# Substitutions in a minibinder against ribosomal RNA small subunit methyltransferase G

The target was ribosomal RNA small subunit methyltransferase G from Nautiliales.

Target sequence: MNKFDIFTNELLKWNKVHKFTNYKTPEEIREQIEDSLYPLEKIKHYKTALDIGTGAGFPGLVLAIAMPETKWYLVEPLKKRYSFLNYMKIKLNLDNVKIVPSRLEKADIDPVELITTRAVMPTSKIIEISRPYLEKNGKILLYKGSNALEELKEAKVNAEIISKGNRNYIFIKDI

Starting binder: NLEEQYKELMEAFEGFLSPEEDISEEEYRELYGSDFGSGSFDPEDLDPNSPRYKEIKAMLEEKLKKEFEELAKQ

Predicted structure:
């Protein structure tokens, strides 16, 4: 059985019990999995990574399943969410995952090579809180919607953008 | 080992039912977004004396038992 199939089924089951997420169908969850994985080929070489605000699994848990040779810190402050992440770590036997039940600013994590996030907070704030957790030459990958370019101009950062439809995957380089 | 996995599973289920969060709904939405469902902050789902909470707890306890049985088979 595919680990993404197990994750999808468990998320749907937990959502029926407690209305845990807004995702109601396997197709909606599969779309979020596909979105998480879209930039995979650009990041699969990193050895350590951290995801800010993983939520119910996106993108951090999905990426960790796809990158078993990468050590992933999944930083999530909401108890119901990191409880689900812990359950999935156990059920999927994800030895490469550490759930960090806090805001990033309070986390005791050694610097990593890659930081990912789908959090909606401003890009400038993401850079600020990430800086202590990035190795030299570390990269930040942002998952953004339609107005990613305008947000980047305001942040005044050097970045590469990969687009698919209204989705944008932003690699910030000059940190 | 099985005992450690069982304890971690118990903690996950207990955390899922927790009536308290260290971050407010408003702040969480502003920083991380709003894809969470209504039950994440619904007071009735968090009140141990409500019929809804008791139903949720019973469903999760049955699921925990099934998951532990599956772990023990491995």
């Amino acid at each position: 059985m595919n680990k993404f199939d197990i994750f999808t089924n468990e998320l749907l089951k937990w959502n029926k019990v407690h209305k845990f997420t807004n995702y109601k169908t396997p197709e909606e969850i599969r779309e979020q999995i596909e979105d998480s994985l879209y930039p995979l080929e650009k990041i699969k070489h990193y050895k350590t990574a951290l995801d800010i605000g993983t939520g119910a699994g996106f993108p951090g848990l999905v990426l960790a399943i796809a990158m078993p040779e990468t050590k992933w810190y999944l930083v999530e402050p909401l108890k119901k969410r990191y409880s689900f992440l812990n359950y999935m770590k156990i059920k999927l036997n994800l030895d490469n995952v550490k759930i960090v039940p806090s805001r990033l600013e309070k986390a005791d994590i050694d610097p990593v090579e890659l930081i990912t996030t789908r959090a909606v907070m401003p890009t400038s704030k993401i850079i600020e809180i990430s800086r202590p957790y990035l190795e030299k030459n570390g990269k930040i990958l942002l998952y953004k919607g339609s107005n990613a370019l305008e947000e980047l101009k305001e942040a005044k950062v050097n970045a590469e953008i990969i687009s698919k439809g209204n989705r944008n995957y932003i690699f910030i380089k000059d940190i | 080992n099985l005992e450690e996995q069982y304890k971690e599973l118990m903690e996950a289920f207990e955390g899922f039912l927790s009536p308290e969060e260290d971050i407010s709904e408003e702040e969480y939405r502003e920083l991380y977004g709003s894809d969470f469902g209504s039950g994440s902050f619904d007071p009735e789902d968090l009140d141990p004396n409500s019929p809804r909470y008791k139903e949720i707890k019973a469903m999760l306890e049955e699921k925990l038992k099934k998951e532990f049985e599956e772990l023990a088979k491995q």

Every structure and outcome described here was predicted computationally, and none was measured.

## Round 1: Asp35Tyr and Phe36Ile

In a binder loop, Asp35 formed salt bridges with target Arg81 and Arg118 and hydrogen-bonded to Tyr23, while both Asp35 and Phe36 made backbone hydrogen bonds to target Asn22. Against the starting design, the first template, the variant was predicted to bind more weakly.

Tyr35 lay against target Leu78, and Ile36 along target Lys19 to Asn22. Losing the salt bridges and several loop hydrogen bonds probably outweighed this packing, though neither substitution was tested alone.

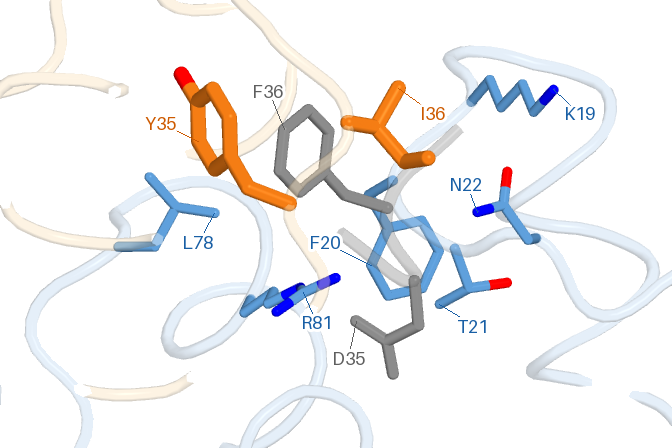
Asp35Tyr and Phe36Ile near target Asn22, Leu78 and Arg81, with the old binder overlaid on the new pose, old side chains gray, new ones orange and target residues blue. The close-ups each come from a single predicted structure, whose polar contacts are dashed; some don't hold up in repeat predictions, and the text doesn't count them.

## Round 2: Gly33Val

Binder loop residue Gly33 only grazed target Val120. In the prediction, valine seemed to hurt binding.

Val33 made little contact, and binder Ser34 and Phe36 lost their backbone hydrogen bonds to target Asn22. Glycine may have allowed a loop shape that branched valine resisted.

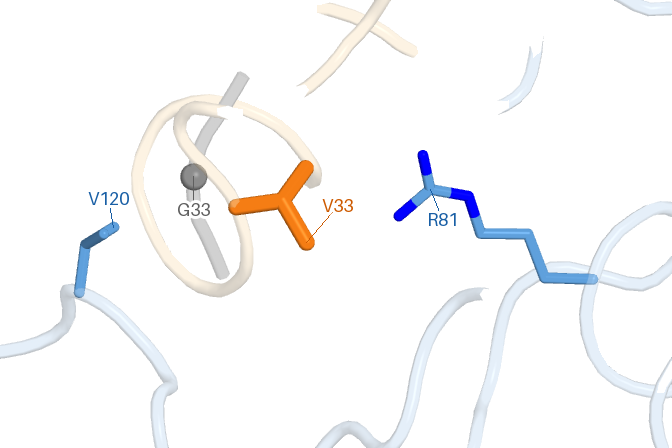
Gly33Val beside target Arg81 and Val120.

## Round 3: Leu60Tyr

Leu60, in binder helix 3, rested against target Val17. Given Leu60Tyr, binding was expected to diminish.

Tyr60 reached target Trp14 and His18 instead, hydrogen-bonding to the histidine, while binder Phe16 lost contact with target Phe20. The larger ring may have disturbed neighboring packing.

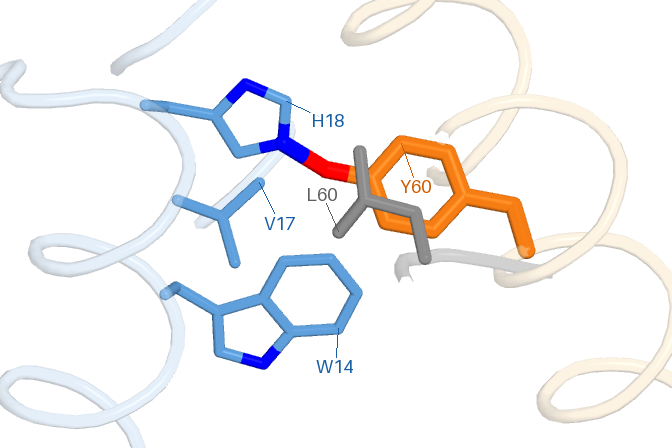
Leu60Tyr with target Trp14, Val17 and His18.

## Round 4: Glu8Asp and Glu27Leu

Glu8, in binder helix 1, touched target Ile90, and Glu27, in helix 2, formed a salt bridge with target Arg103. The modelled variant behaved as a severely compromised binder.

It could not be placed reliably on the target, so no contacts were available to explain the drop.

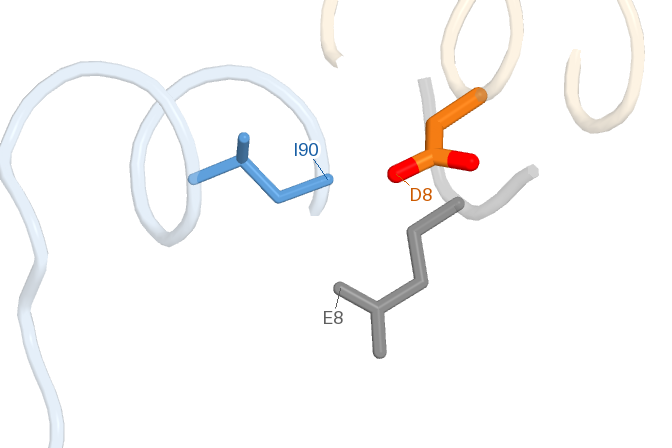
Glu8Asp with target Ile90.

## Round 5: Leu46Asn

Binder loop residue Leu46 scarcely reached target Lys80. Compared with the template, the variant was predicted to bind more tightly.

Asn46 hydrogen-bonded to that lysine, suggesting that a polar amide suited this charged neighbor better than a hydrocarbon did. This variant became the template.

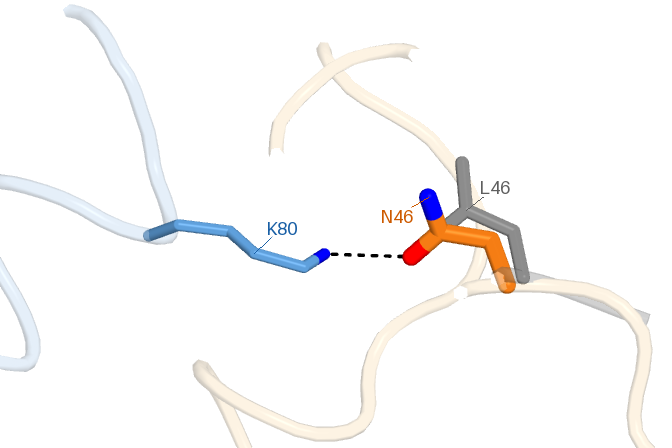
Leu46Asn beside target Lys80.

## Round 6: Tyr28Ala and Phe36Arg

Tyr28, in binder helix 2, lay across target Glu76, Pro77 and Leu78 and hydrogen-bonded to Glu76 and Arg81. Binder Phe36 now leaned on that arginine. Together, the substitutions seemed to hurt predicted binding.

Ala28 retained only target Leu78, and Arg36 made marginal contacts. Removing the tyrosine, placing a positive charge near target Arg81, or both could have been responsible.

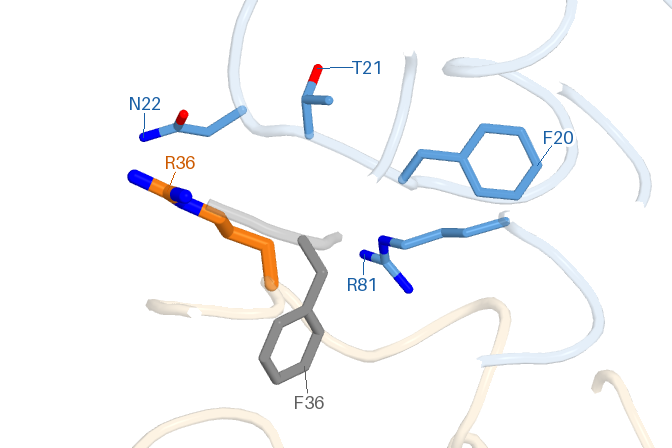
Phe36Arg with target Phe20, Thr21, Asn22 and Arg81.

## Round 7: Glu30Met

Glu30, in binder helix 2, brushed target Val120 and Met121. With methionine there, expected binding was essentially unaltered.

Met30 stayed just as peripheral, which probably explained why removing the charge mattered little. The template was kept.

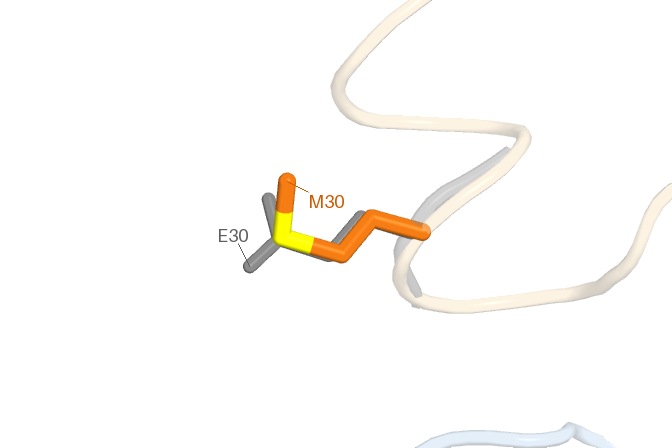
Glu30Met, with no target residue near enough to draw.

## Round 8: Phe13Leu and Glu21Gly

Phe13, in binder helix 1, packed against target Trp14 and Tyr87. Binder loop residue Glu21 lay on target Leu78 and Lys79 and hydrogen-bonded to the backbone of Lys79 and Lys80. The variant behaved in the prediction as a poorer binder.

Neither replacement held a steady contact, and binder Asn46 lost its bond to target Lys80. Both smaller residues apparently fell short of their partners, though their separate costs remained unknown.

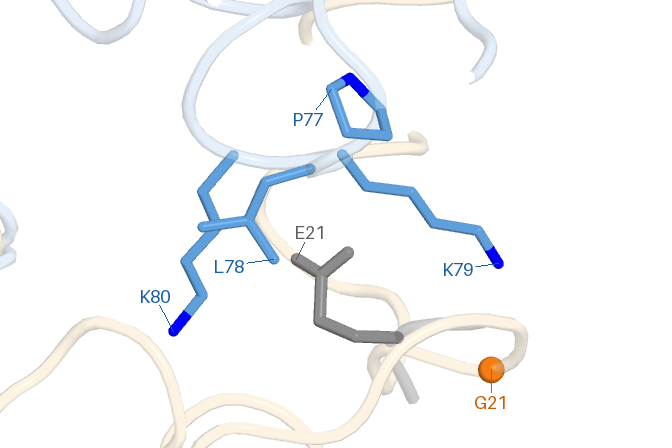
Glu21Gly beside target Pro77 to Lys80.

## Round 9: Ala12Leu and Phe16Ile

In binder helix 1, Ala12 touched target Ser83 and Tyr87, while Phe16 nestled among target Trp14, His18, Phe20, Ser83 and Phe84. Relative to the template, computed binding was weaker.

Leu12 added target Asn86, and Ile16 reached target Lys80 but lost His18, Phe20 and Phe84. Isoleucine probably filled this aromatic pocket less well, although the bulkier Leu12 could also have contributed.

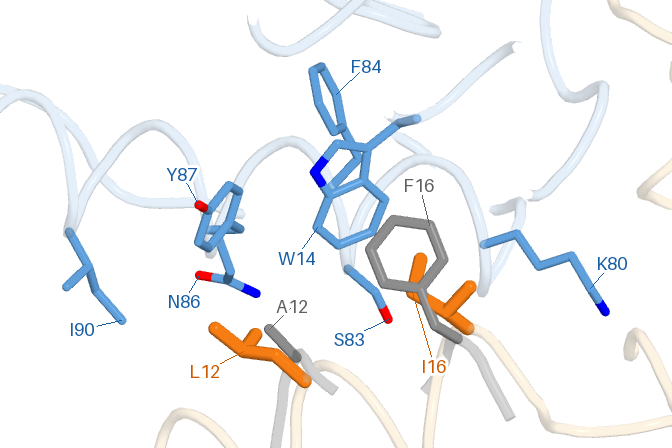
Ala12Leu and Phe16Ile among target Trp14, Ser83, Phe84, Asn86 and Tyr87.

## Round 10: Glu27Leu

Binder Glu27, the salt-bridge partner of target Arg103, was now replaced alone. The substitution seemed to impair modelled binding.

Leu27 still touched the arginine but could not pair with its charge, the likely cause. The larger drop in round 4 hinted that Glu8Asp had added a cost, although the templates differed.

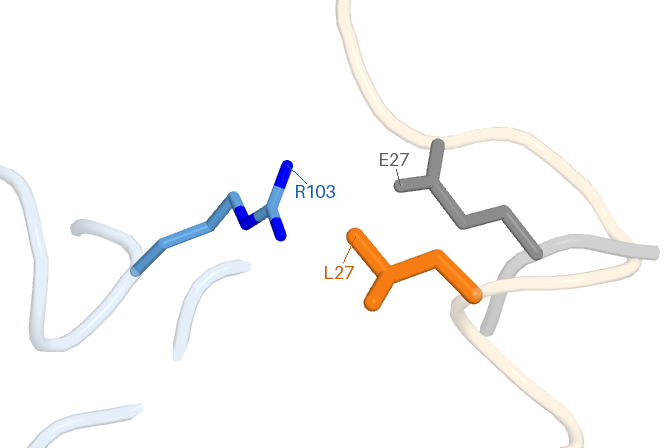
Glu27Leu beside target Arg103.

## Round 11: Tyr32Ala and Glu67Arg

Tyr32, in binder helix 2, sat against target Gly53, Pro77 and Met121. Glu67, in helix 3, hydrogen-bonded to target Tyr87 and paired with Lys91, though it lay near the like-charged Glu10. Given both substitutions, binding was expected to be greatly diminished.

Ala32 made only a backbone hydrogen bond to target Arg81, and Arg67 hardly reached target Ile90 and Lys91. Lost ring packing and charge reversal beside a lysine were both plausible causes.

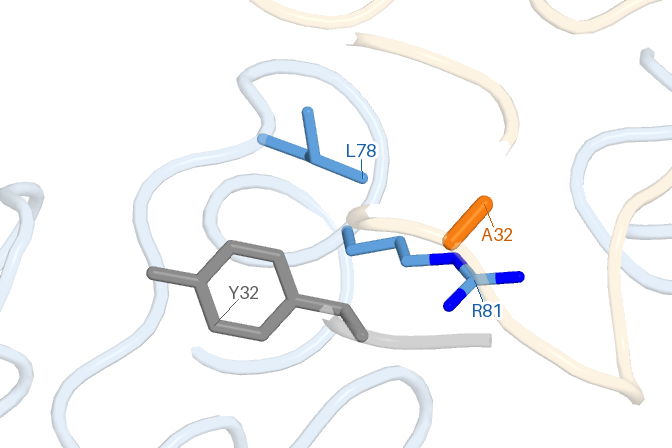
Tyr32Ala near target Leu78 and Arg81, with the old binder overlaid on the new pose.

## Round 12: Glu30Trp and Gly39Gln

Binder Glu30 skimmed target Val120 and Met121, while loop residue Gly39 shared a backbone hydrogen bond with target Lys19. The modelled variant behaved as a compromised binder.

Trp30 gained backbone bonds with target Val120 and Met121 and packed against Met121, Pro122 and Lys125. Gln39 touched target His18 and Lys19 but lost the backbone bond. The loop may have needed glycine, but a cost from tryptophan could not be excluded.

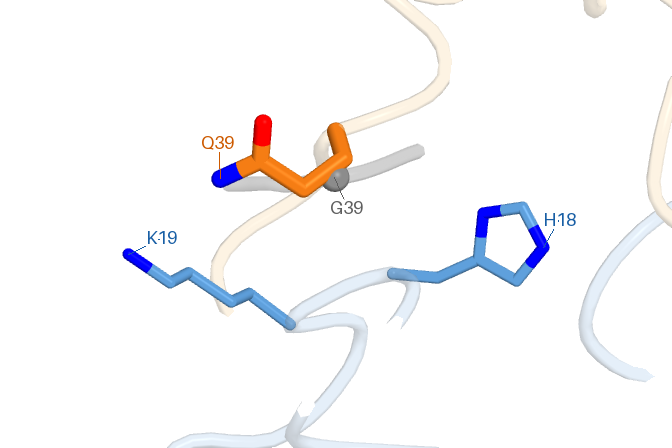
Gly39Gln with target His18 and Lys19.

## Round 13: Gly15Phe

Gly15, in binder helix 1, made glancing contact with target Lys79, Lys80 and Ser83. Against the template, the variant was predicted to bind less tightly.

Phe15 packed against target Lys79 and Tyr82, and polar contacts appeared elsewhere, while binder Ala12 left target Tyr87. The contacts did not clearly explain the decline.

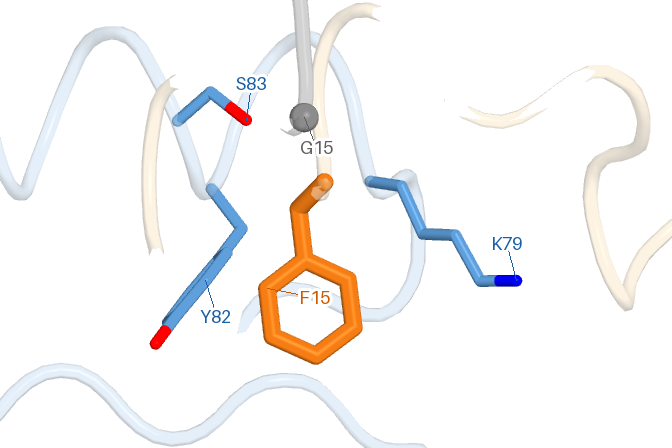
Gly15Phe with target Lys79, Tyr82 and Ser83.

## Round 14: Gln5Lys and Lys63Tyr

Gln5, in binder helix 1, grazed target Ile90 and Asn93. Lys63, in helix 3, formed a salt bridge with target Glu10 and touched Trp14 and Tyr87. The pair seemed to help predicted binding.

Lys5 hydrogen-bonded to target Asn93, while Tyr63 gave up the salt bridge and lay against target Lys13, Trp14 and Val17. Binder Asn46 also gained a bond to target His18. The new hydrogen bonds, the ring packing, or both may have helped. Both substitutions entered the template.

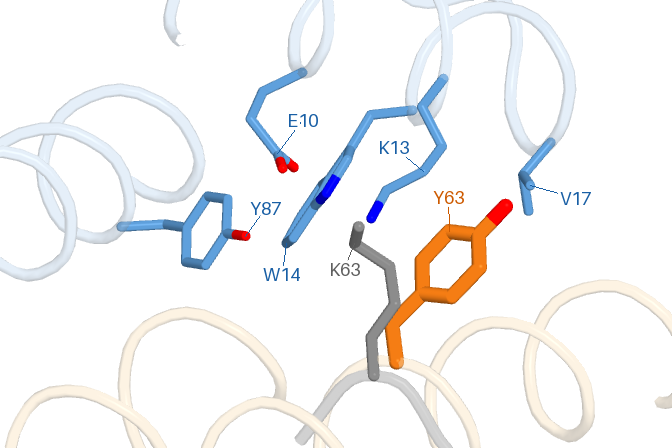
Lys63Tyr among target Glu10, Lys13, Trp14, Val17 and Tyr87.

## Round 15: Arg52Lys and Ile56Val

In binder helix 3, Arg52 hydrogen-bonded to the backbone of target Val17, and Ile56 touched target Val17 and His18. With these substitutions, expected binding fell sharply.

Val56 kept both partners, but Lys52 lost the hydrogen bond, and binder Asn46 lost its bond to target His18. Lysine may have lacked arginine's reach and geometry, though the smaller valine could have shared the blame.

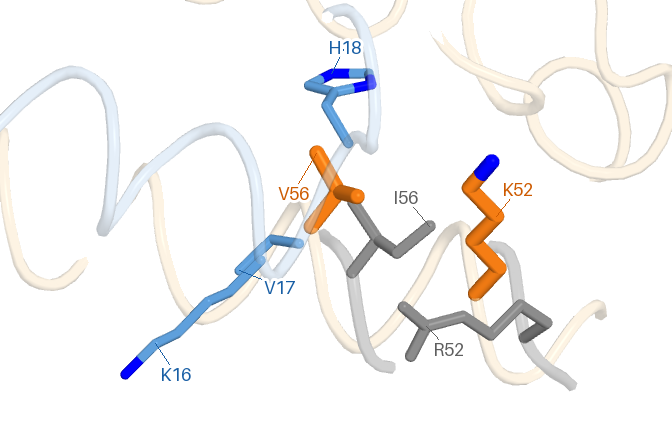
Arg52Lys and Ile56Val beside target Lys16, Val17 and His18.

## The final design and what the predictions favored

The best design came from round 14 and carried Gln5Lys, Leu46Asn and Lys63Tyr. Its predicted binding was far better than the starting design's, with a confidently modelled interface.

Final binder: NLEEKYKELMEAFEGFLSPEEDISEEEYRELYGSDFGSGSFDPEDNDPNSPRYKEIKAMLEEYLKKEFEELAKQ

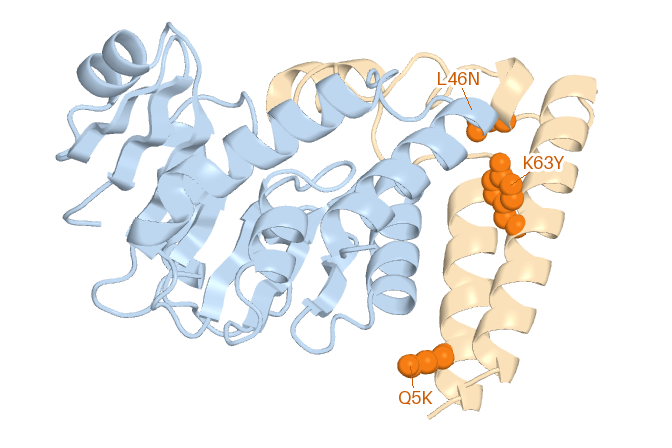
The final complex, with the target pale blue, the binder pale orange and side chains differing from the start as orange spheres.

The predictions favored aromatic binder residues on two patches. Phe13, Phe16 and Tyr63 gathered around target Trp14, supported by aliphatic Ile56 and Leu60 on target Val17, while Tyr28 and Tyr32 covered target Pro77.

Around these patches, they favored matched polar partners: acidic binder Glu27, Asp35 and Glu67 facing target Arg103, Arg81/Arg118 and Lys91, respectively. Binder Glu21 and Arg52 reached the target backbone, Asn46 bonded to target His18 and Lys80, and Lys5 to target Asn93. Many of these preferences rested on paired substitutions and were less certain individually.

The predictions argued against shrinking the binder's interface aromatics, removing those acids, or adding bulk at Gly15, Gly33, Leu60 and possibly Gly39. Extra packing was often not enough to improve modelled binding, and even a conservative pair of substitutions could be costly.